# Recognition of a serine/threonine protein kinase by a helical minibinder

A serine sat at the heart of the site, offering a hydroxyl group on a helical surface otherwise rich in alanines, larger nonpolar residues and glutamates. It belonged to the target, a serine/threonine protein kinase, possibly represented here by a single domain.

Target sequence: MKLSQHFSRQEFACRCGCSQDTVDAELISVLEALHSAFNHQRIIIASGNRCMAHNASTGGVRTSQHLNSKAADIRIDRINPAAVATKLEELYPNQYGIGRYKNWTHIDVRASKARWER

Starting minibinder, 74 residues: AWKKIKIKKQIIKIKKSYIKTKKKYKKTLILIKKNKKGNKKKSKKLKKKYKLLNIIKKANLIAYKILVKQYKAV

Structure prediction before any mutation:
Amino acid sequence: MKLSQHFSRQEFACRCGCSQDTVDAELISVLEALHSAFNHQRIIIASGNRCMAHNASTGGVRTSQHLNSKAADIRIDRINPAAVATKLEELYPNQYGIGRYKNWTHIDVRASKARWER
Amino acid sequence: AWKKIKIKKQIIKIKKSYIKTKKKYKKTLILIKKNKKGNKKKSKKLKKKYKLLNIIKKANLIAYKILVKQYKAV
Repeated sequence: MKLSQHFSRQEFACRCGCSQDTVDAELISVLEALHSAFNHQRIIIASGNRCMAHNASTGGVRTSQHLNSKAADIRIDRINPAAVATKLEELYPNQYGIGRYKNWTHIDVRASKARWER
Repeated sequence: AWKKIKIKKQIIKIKKSYIKTKKKYKKTLILIKKNKKGNKKKSKKLKKKYKLLNIIKKANLIAYKILVKQYKAV
């Protein structure tokens, strides 16, 4: 099945088994939009689906969205994570969870708007 | 079986998102056309919004197509 370069390769391959089969298409849509917005710069999925240990290591209070295939921690090569978050806020000013971290940007497709910085 | 139900729910969600975004996209174009000699700053903001909405609209369509293929494969 043809997706973007970043999302057609292994996004649906099982890493942890339970949530890979139902990867949220809203998340894919958001990542596709971001790819276009940054002029096709490579998006690295640092963390998509997570086991509980990795979720705890992110310092998030409750980022169970990664356990449900609704979240990704991303980087864009040579682009400041803060700039990535700002672009997401421009695209979706009243939607989704957007988290600003030192070395990555968190995006999830939760039902309500959430913004935070760590 | 349970996979099909989950995928169908996501198809409904993304289709709703697409329709909503498309409506905003069309509205923004109308505002751009009405702002013939308006504030240049406002015109730039409207055109930027139009570009961003087009990006989101296309991305929703891609996600919709992916979901339909997954639904048929299950």

All structures and mutational effects came from computation, not experiment.

The binder's second helix supplied most of the starting interface, crossing target S29 and reaching target E90, L91 and Y92. Each mutant was made from the current lead, the best design up to that point.

## K3F/I55K/I56L/A63V

With K3F/I55K/I56L/A63V on the binder, predicted affinity decreased sharply relative to the starting design. No reliable binding arrangement emerged. Binder I55 had rested on target A33 and A37, a nonpolar patch probably ill suited to lysine, although any of the four mutations could have contributed.

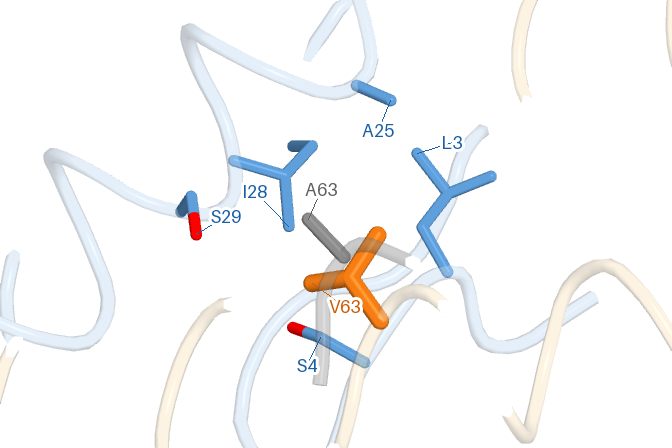
Binder A63V near target L3, S4, A25, I28 and S29, with the old side chain gray, the new one orange and target residues blue. These views use one predicted model apiece and draw its polar contacts as dashes; the text counts only contacts that most of the models share.

## Q10H/I55V

For Q10H/I55V, predicted binding went down steeply. The binder's placement became uncertain. Its Q10 had hydrogen-bonded to the backbone of target A25; histidine may have missed that bond, or the shorter valine may have covered target A33 and A37 poorly.

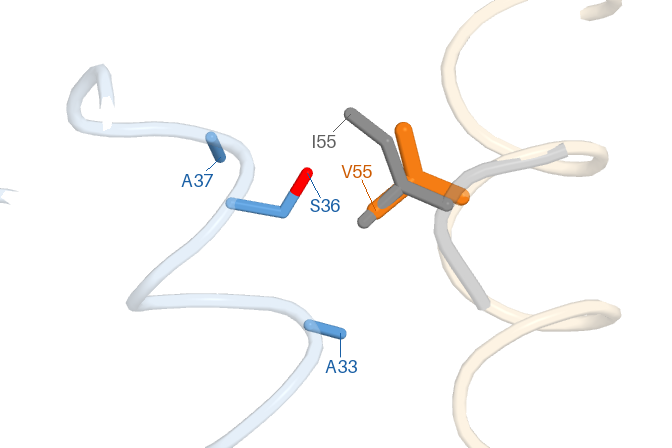
Binder I55V near target A33, S36 and A37.

## K13R/S17R/A59L/K69L

In the K13R/S17R/A59L/K69L mutant, the modelled interaction was greatly weakened. Binder A59 had fitted against target S29, E32 and A33. Leucine might have crowded this spot, but there was no dependable structure to separate its effect from the others.

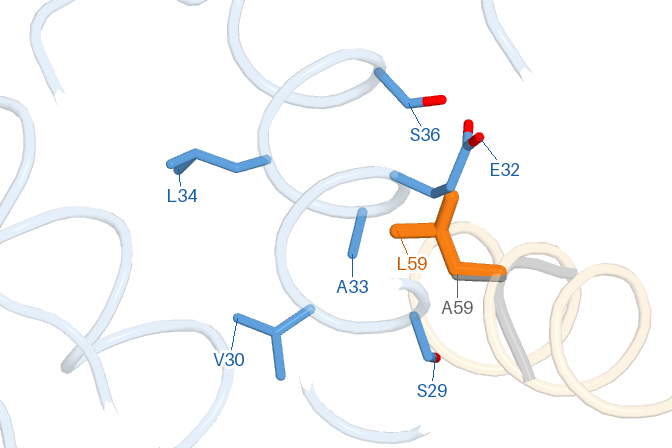
Binder A59L, overlaid on the earlier pose, near target S29, E32 and A33.

## I56W/I66T

Binding-wise, I56W/I66T was predicted to be severely impaired. The complex was poorly defined. Binder I56 had lain against target L91 and Y92, where tryptophan was perhaps too bulky, while binder I66 had only grazed target L3 and I28.

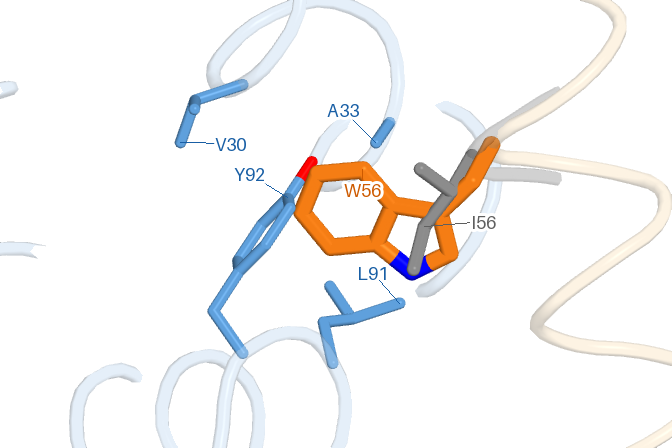
Binder I56W, overlaid on the earlier pose, near target V30, A33, L91 and Y92.

## I56Q/N60G/I62N/A63Q

With I56Q/N60G/I62N/A63Q, predicted affinity roughly matched that of the current lead. Binder Q56 stayed against target L91 and Y92 and hydrogen-bonded to the L91 backbone, while binder Q63 bonded to the backbone of target L3. These gains may have offset the lost side-chain bond to target S29 and lost packing against target E32. The mutations were not kept.

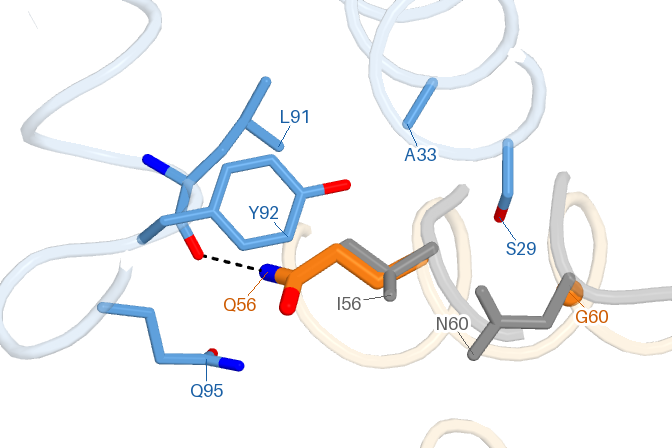
Binder I56Q/N60G near target S29, A33, L91 and Y92.

## I14M/Q70K

For I14M/Q70K, computed binding stayed about level, and the lead was unchanged. Binder M14 settled against target E26, and a shift brought binder I66 onto target I28. In an apparent trade, binder N60 lost its hydrogen bonds to target S29.

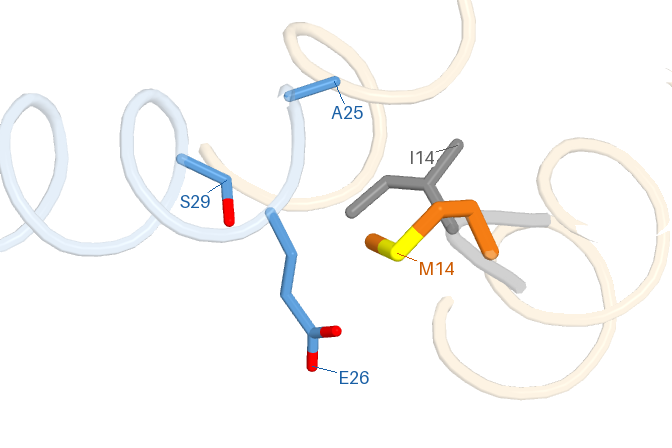
Binder I14M near target A25, E26 and S29.

## K6A/Q10E/I14V/A63G

In the K6A/Q10E/I14V/A63G mutant, the predicted interaction was much weaker. No convincing complex was found. Removing a lysine and adding a glutamate plausibly suited the acidic region around target D24 and E26 poorly, and glycine could have loosened the binder's second helix.

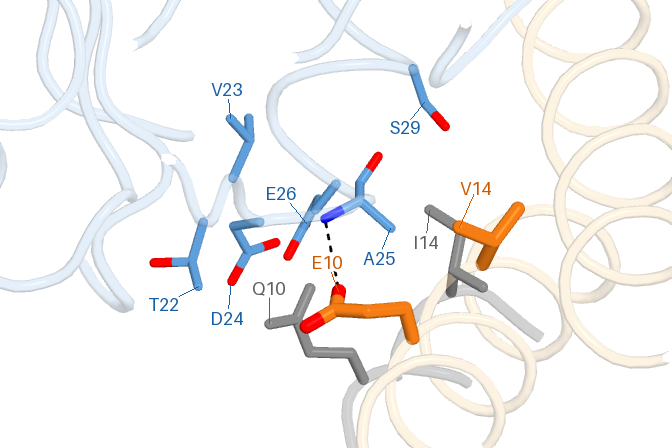
Binder Q10E/I14V near target D24, A25, E26 and S29.

## A59V/N60Q/I62D/A63F

In predicted binding, A59V/N60Q/I62D/A63F was essentially unchanged, and it was set aside. Binder V59 retained alanine's packing partners, and binder F63 spread across target S4, A25, I28 and S29. The ring may have compensated for losses that included the hydrogen bonds to target S29.

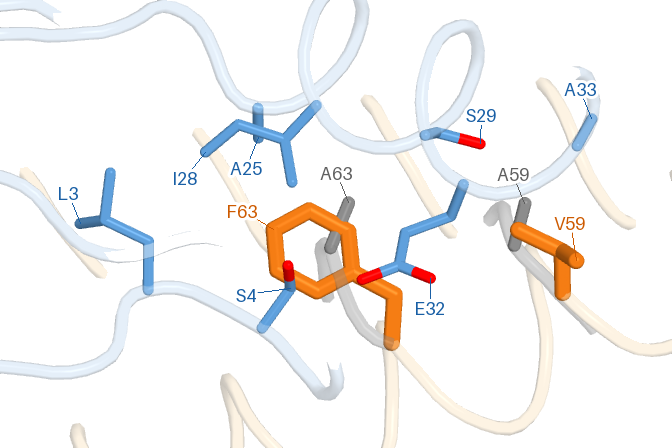
Binder A59V/A63F near target S4, A25, I28, S29, E32 and A33.

## L52N/A59Q

With L52N/A59Q, predicted affinity decreased relative to the current lead. Binder L52 had touched target E90 and L91, whereas the polar asparagine reached only L91. Binder Q59 kept a backbone hydrogen bond to target S29 but no longer nestled against it. Binder I62 and A63 also lost contacts, suggesting a looser fit along the helix.

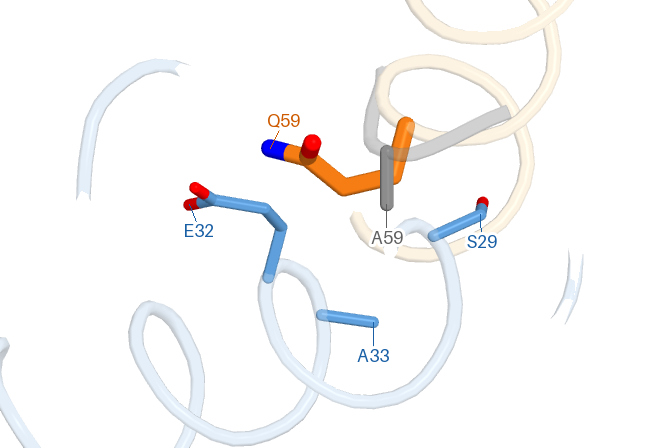
Binder A59Q near target S29, E32 and A33.

## I55V/N60T/I66L/K69F

For I55V/N60T/I66L/K69F, expected binding went far down. The binder could not be placed reliably. I55V had now appeared in two large declines, hinting that isoleucine's extra carbon mattered beside target A33 and A37, though it was never tested alone.

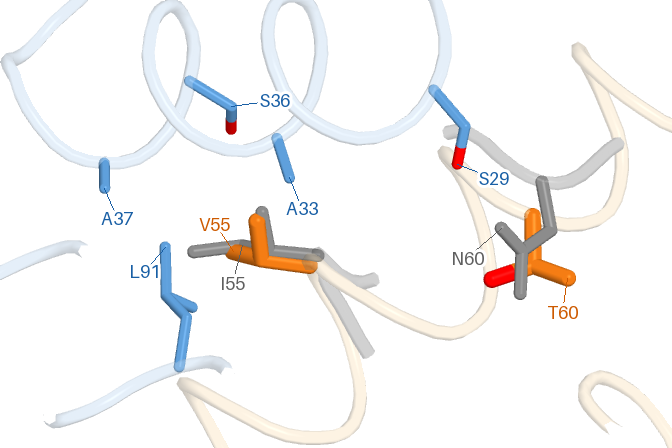
Binder I55V/N60T near target S29, A33, S36 and A37.

## S17K/I56V

In the S17K/I56V mutant, the modelled interaction was strengthened, making it the current lead. On the binder's first helix, S17 had lacked a steady partner; the long, positive lysine formed a salt bridge with target E26 and hydrogen bonds to target Q95 and Y96. Binder V56 still covered target L91 and Y92.

The binder shifted, bringing its I66 onto target A25 and I28 and breaking its N60 bonds to target S29. The lysine offered a likely explanation for the gain, but the two mutations were not separated.

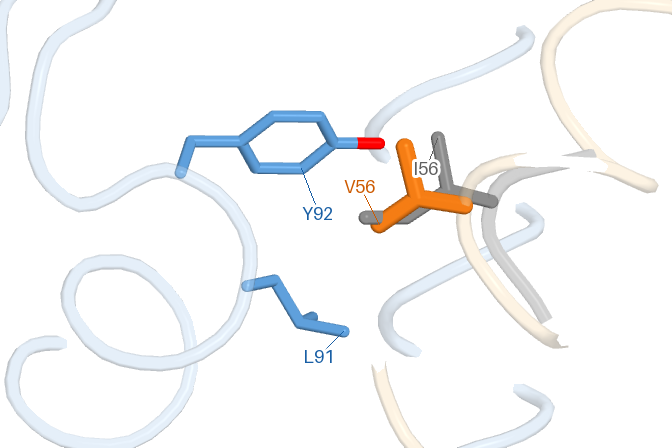
Binder I56V near target L91 and Y92.

## A63N/I66M

Binding-wise, A63N/I66M was predicted to be impaired. Binder N63 hydrogen-bonded to target A25 and S29, but binder residue 66 left target A25 and I28 for S4. As the binder moved, its K17 lost the bonds to target Q95 and Y96. The new polar contacts apparently did not repay these losses.

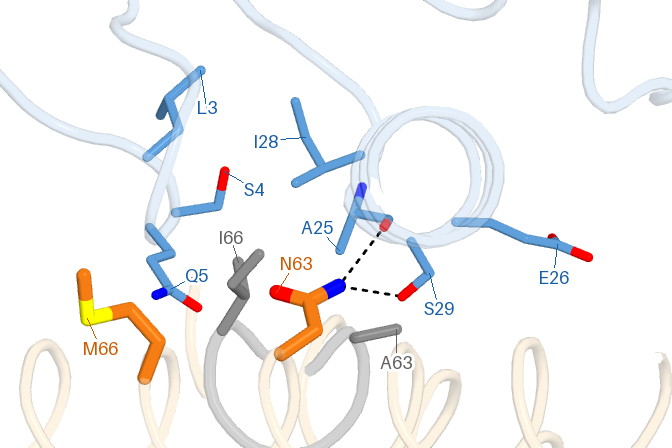
Binder A63N/I66M near target S4, A25, I28 and S29.

## V56W/L67W

With V56W/L67W, computed affinity fell far below that of the current lead. Both tryptophans found contacts, but the binder shifted, losing its K48 salt bridge to target E90 and its K17 bond to target Q95. Accommodating the large rings may have displaced these anchors.

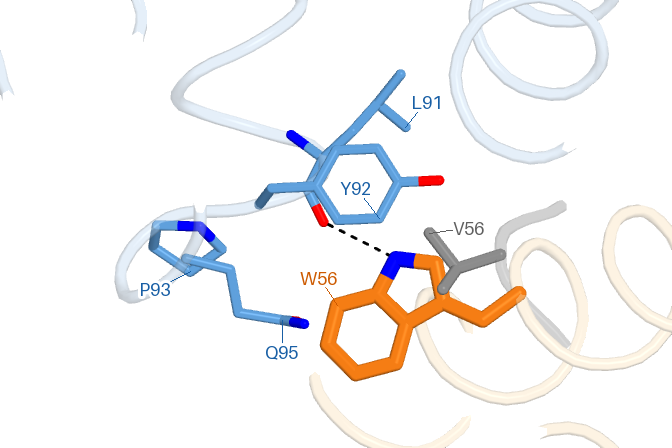
Binder V56W near target L91, Y92, P93 and Q95.

## K15M/Y25L/N60Q/V74A

For K15M/Y25L/N60Q/V74A, predicted binding went up, and all four mutations were carried forward. Binder Q60 merely brushed target S29, the other three positions had no steady contact before or after, and binder K17 lost its bond to target Y96. The contacts did not explain the improvement.

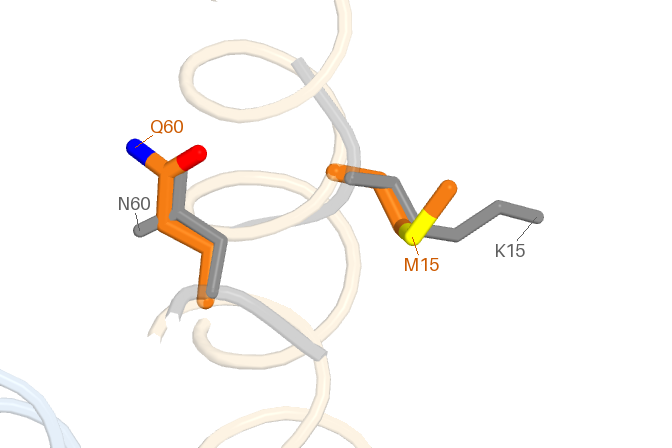
Binder N60Q/K15M, with no target residue close enough to draw.

## K13R/M15K/K47I/I66L

In the K13R/M15K/K47I/I66L mutant, the predicted interaction was roughly preserved, so the current lead stood. Binder R13 formed salt bridges with target D24 and E26 but also approached the positive target K70. Binder L66 held target A25 while releasing L3 and I28, so electrostatic gains and packing losses may have cancelled.

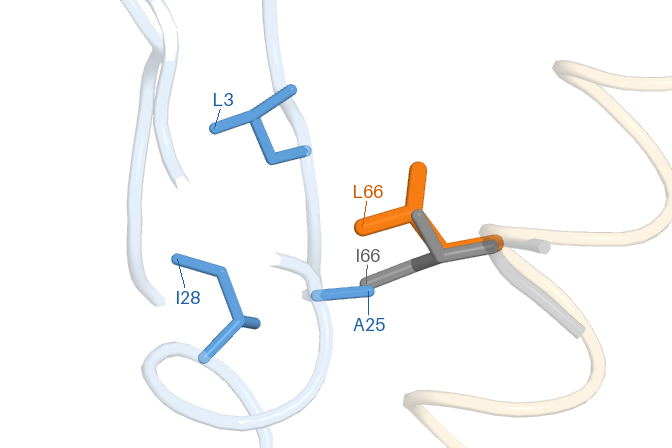
Binder I66L near target L3, A25 and I28.

## K48R/V56Q/A59I/Q60M

In predicted binding, K48R/V56Q/A59I/Q60M was heavily impaired. No trustworthy arrangement remained. Glutamine at binder position 56 had been tolerated in another combination, so crowding by binder I59 or disruption of the bridge to target E90 seemed plausible, though neither was isolated.

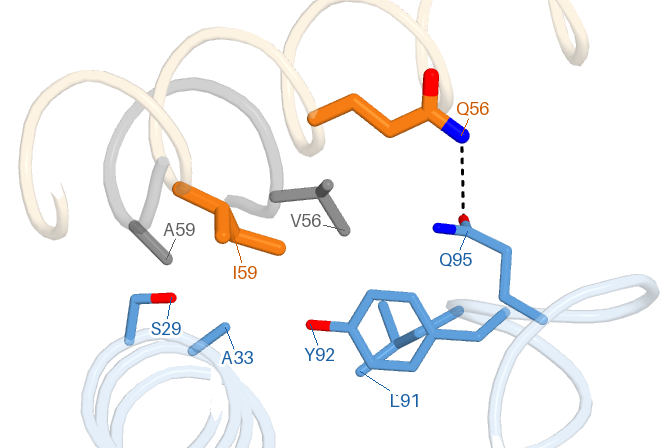
Binder A59I/V56Q near target S29, A33, L91 and Y92.

## The resulting design

The best design combined S17K/I56V with K15M/Y25L/N60Q/V74A. It had a confidently modelled interface and was predicted to bind far better than the start.

Final sequence: AWKKIKIKKQIIKIMKKYIKTKKKLKKTLILIKKNKKGNKKKSKKLKKKYKLLNIVKKAQLIAYKILVKQYKAA

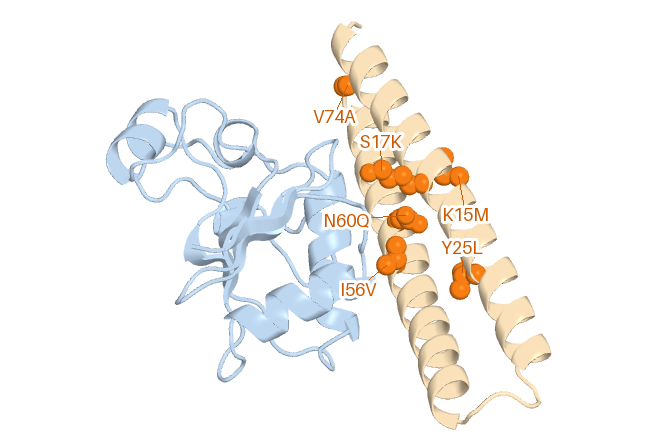
The final complex, with the target pale blue, the binder pale orange and side chains differing from the start as orange spheres.

## What the target wanted

The predictions favored an aliphatic stripe along the binder's second helix: L52 and V56 around target L91 and Y92, I55 on target A33 and A37, I62 against target E32, and I66 and L67 near target A25. Small residues suited binder position 59, with alanine retained and valine tolerated, while position 63 accepted larger groups in some combinations. Binder lysines at 17 and 48 complemented target E26 and E90. Hydrogen bonds to the central serine, target S29, appeared dispensable.

The predictions disfavored binders with tryptophan at 56, valine or lysine at 55, residues larger than valine at 59, or glutamate at 10 near the target's acidic patch. Each of these cautions was inferred from mutants carrying several changes.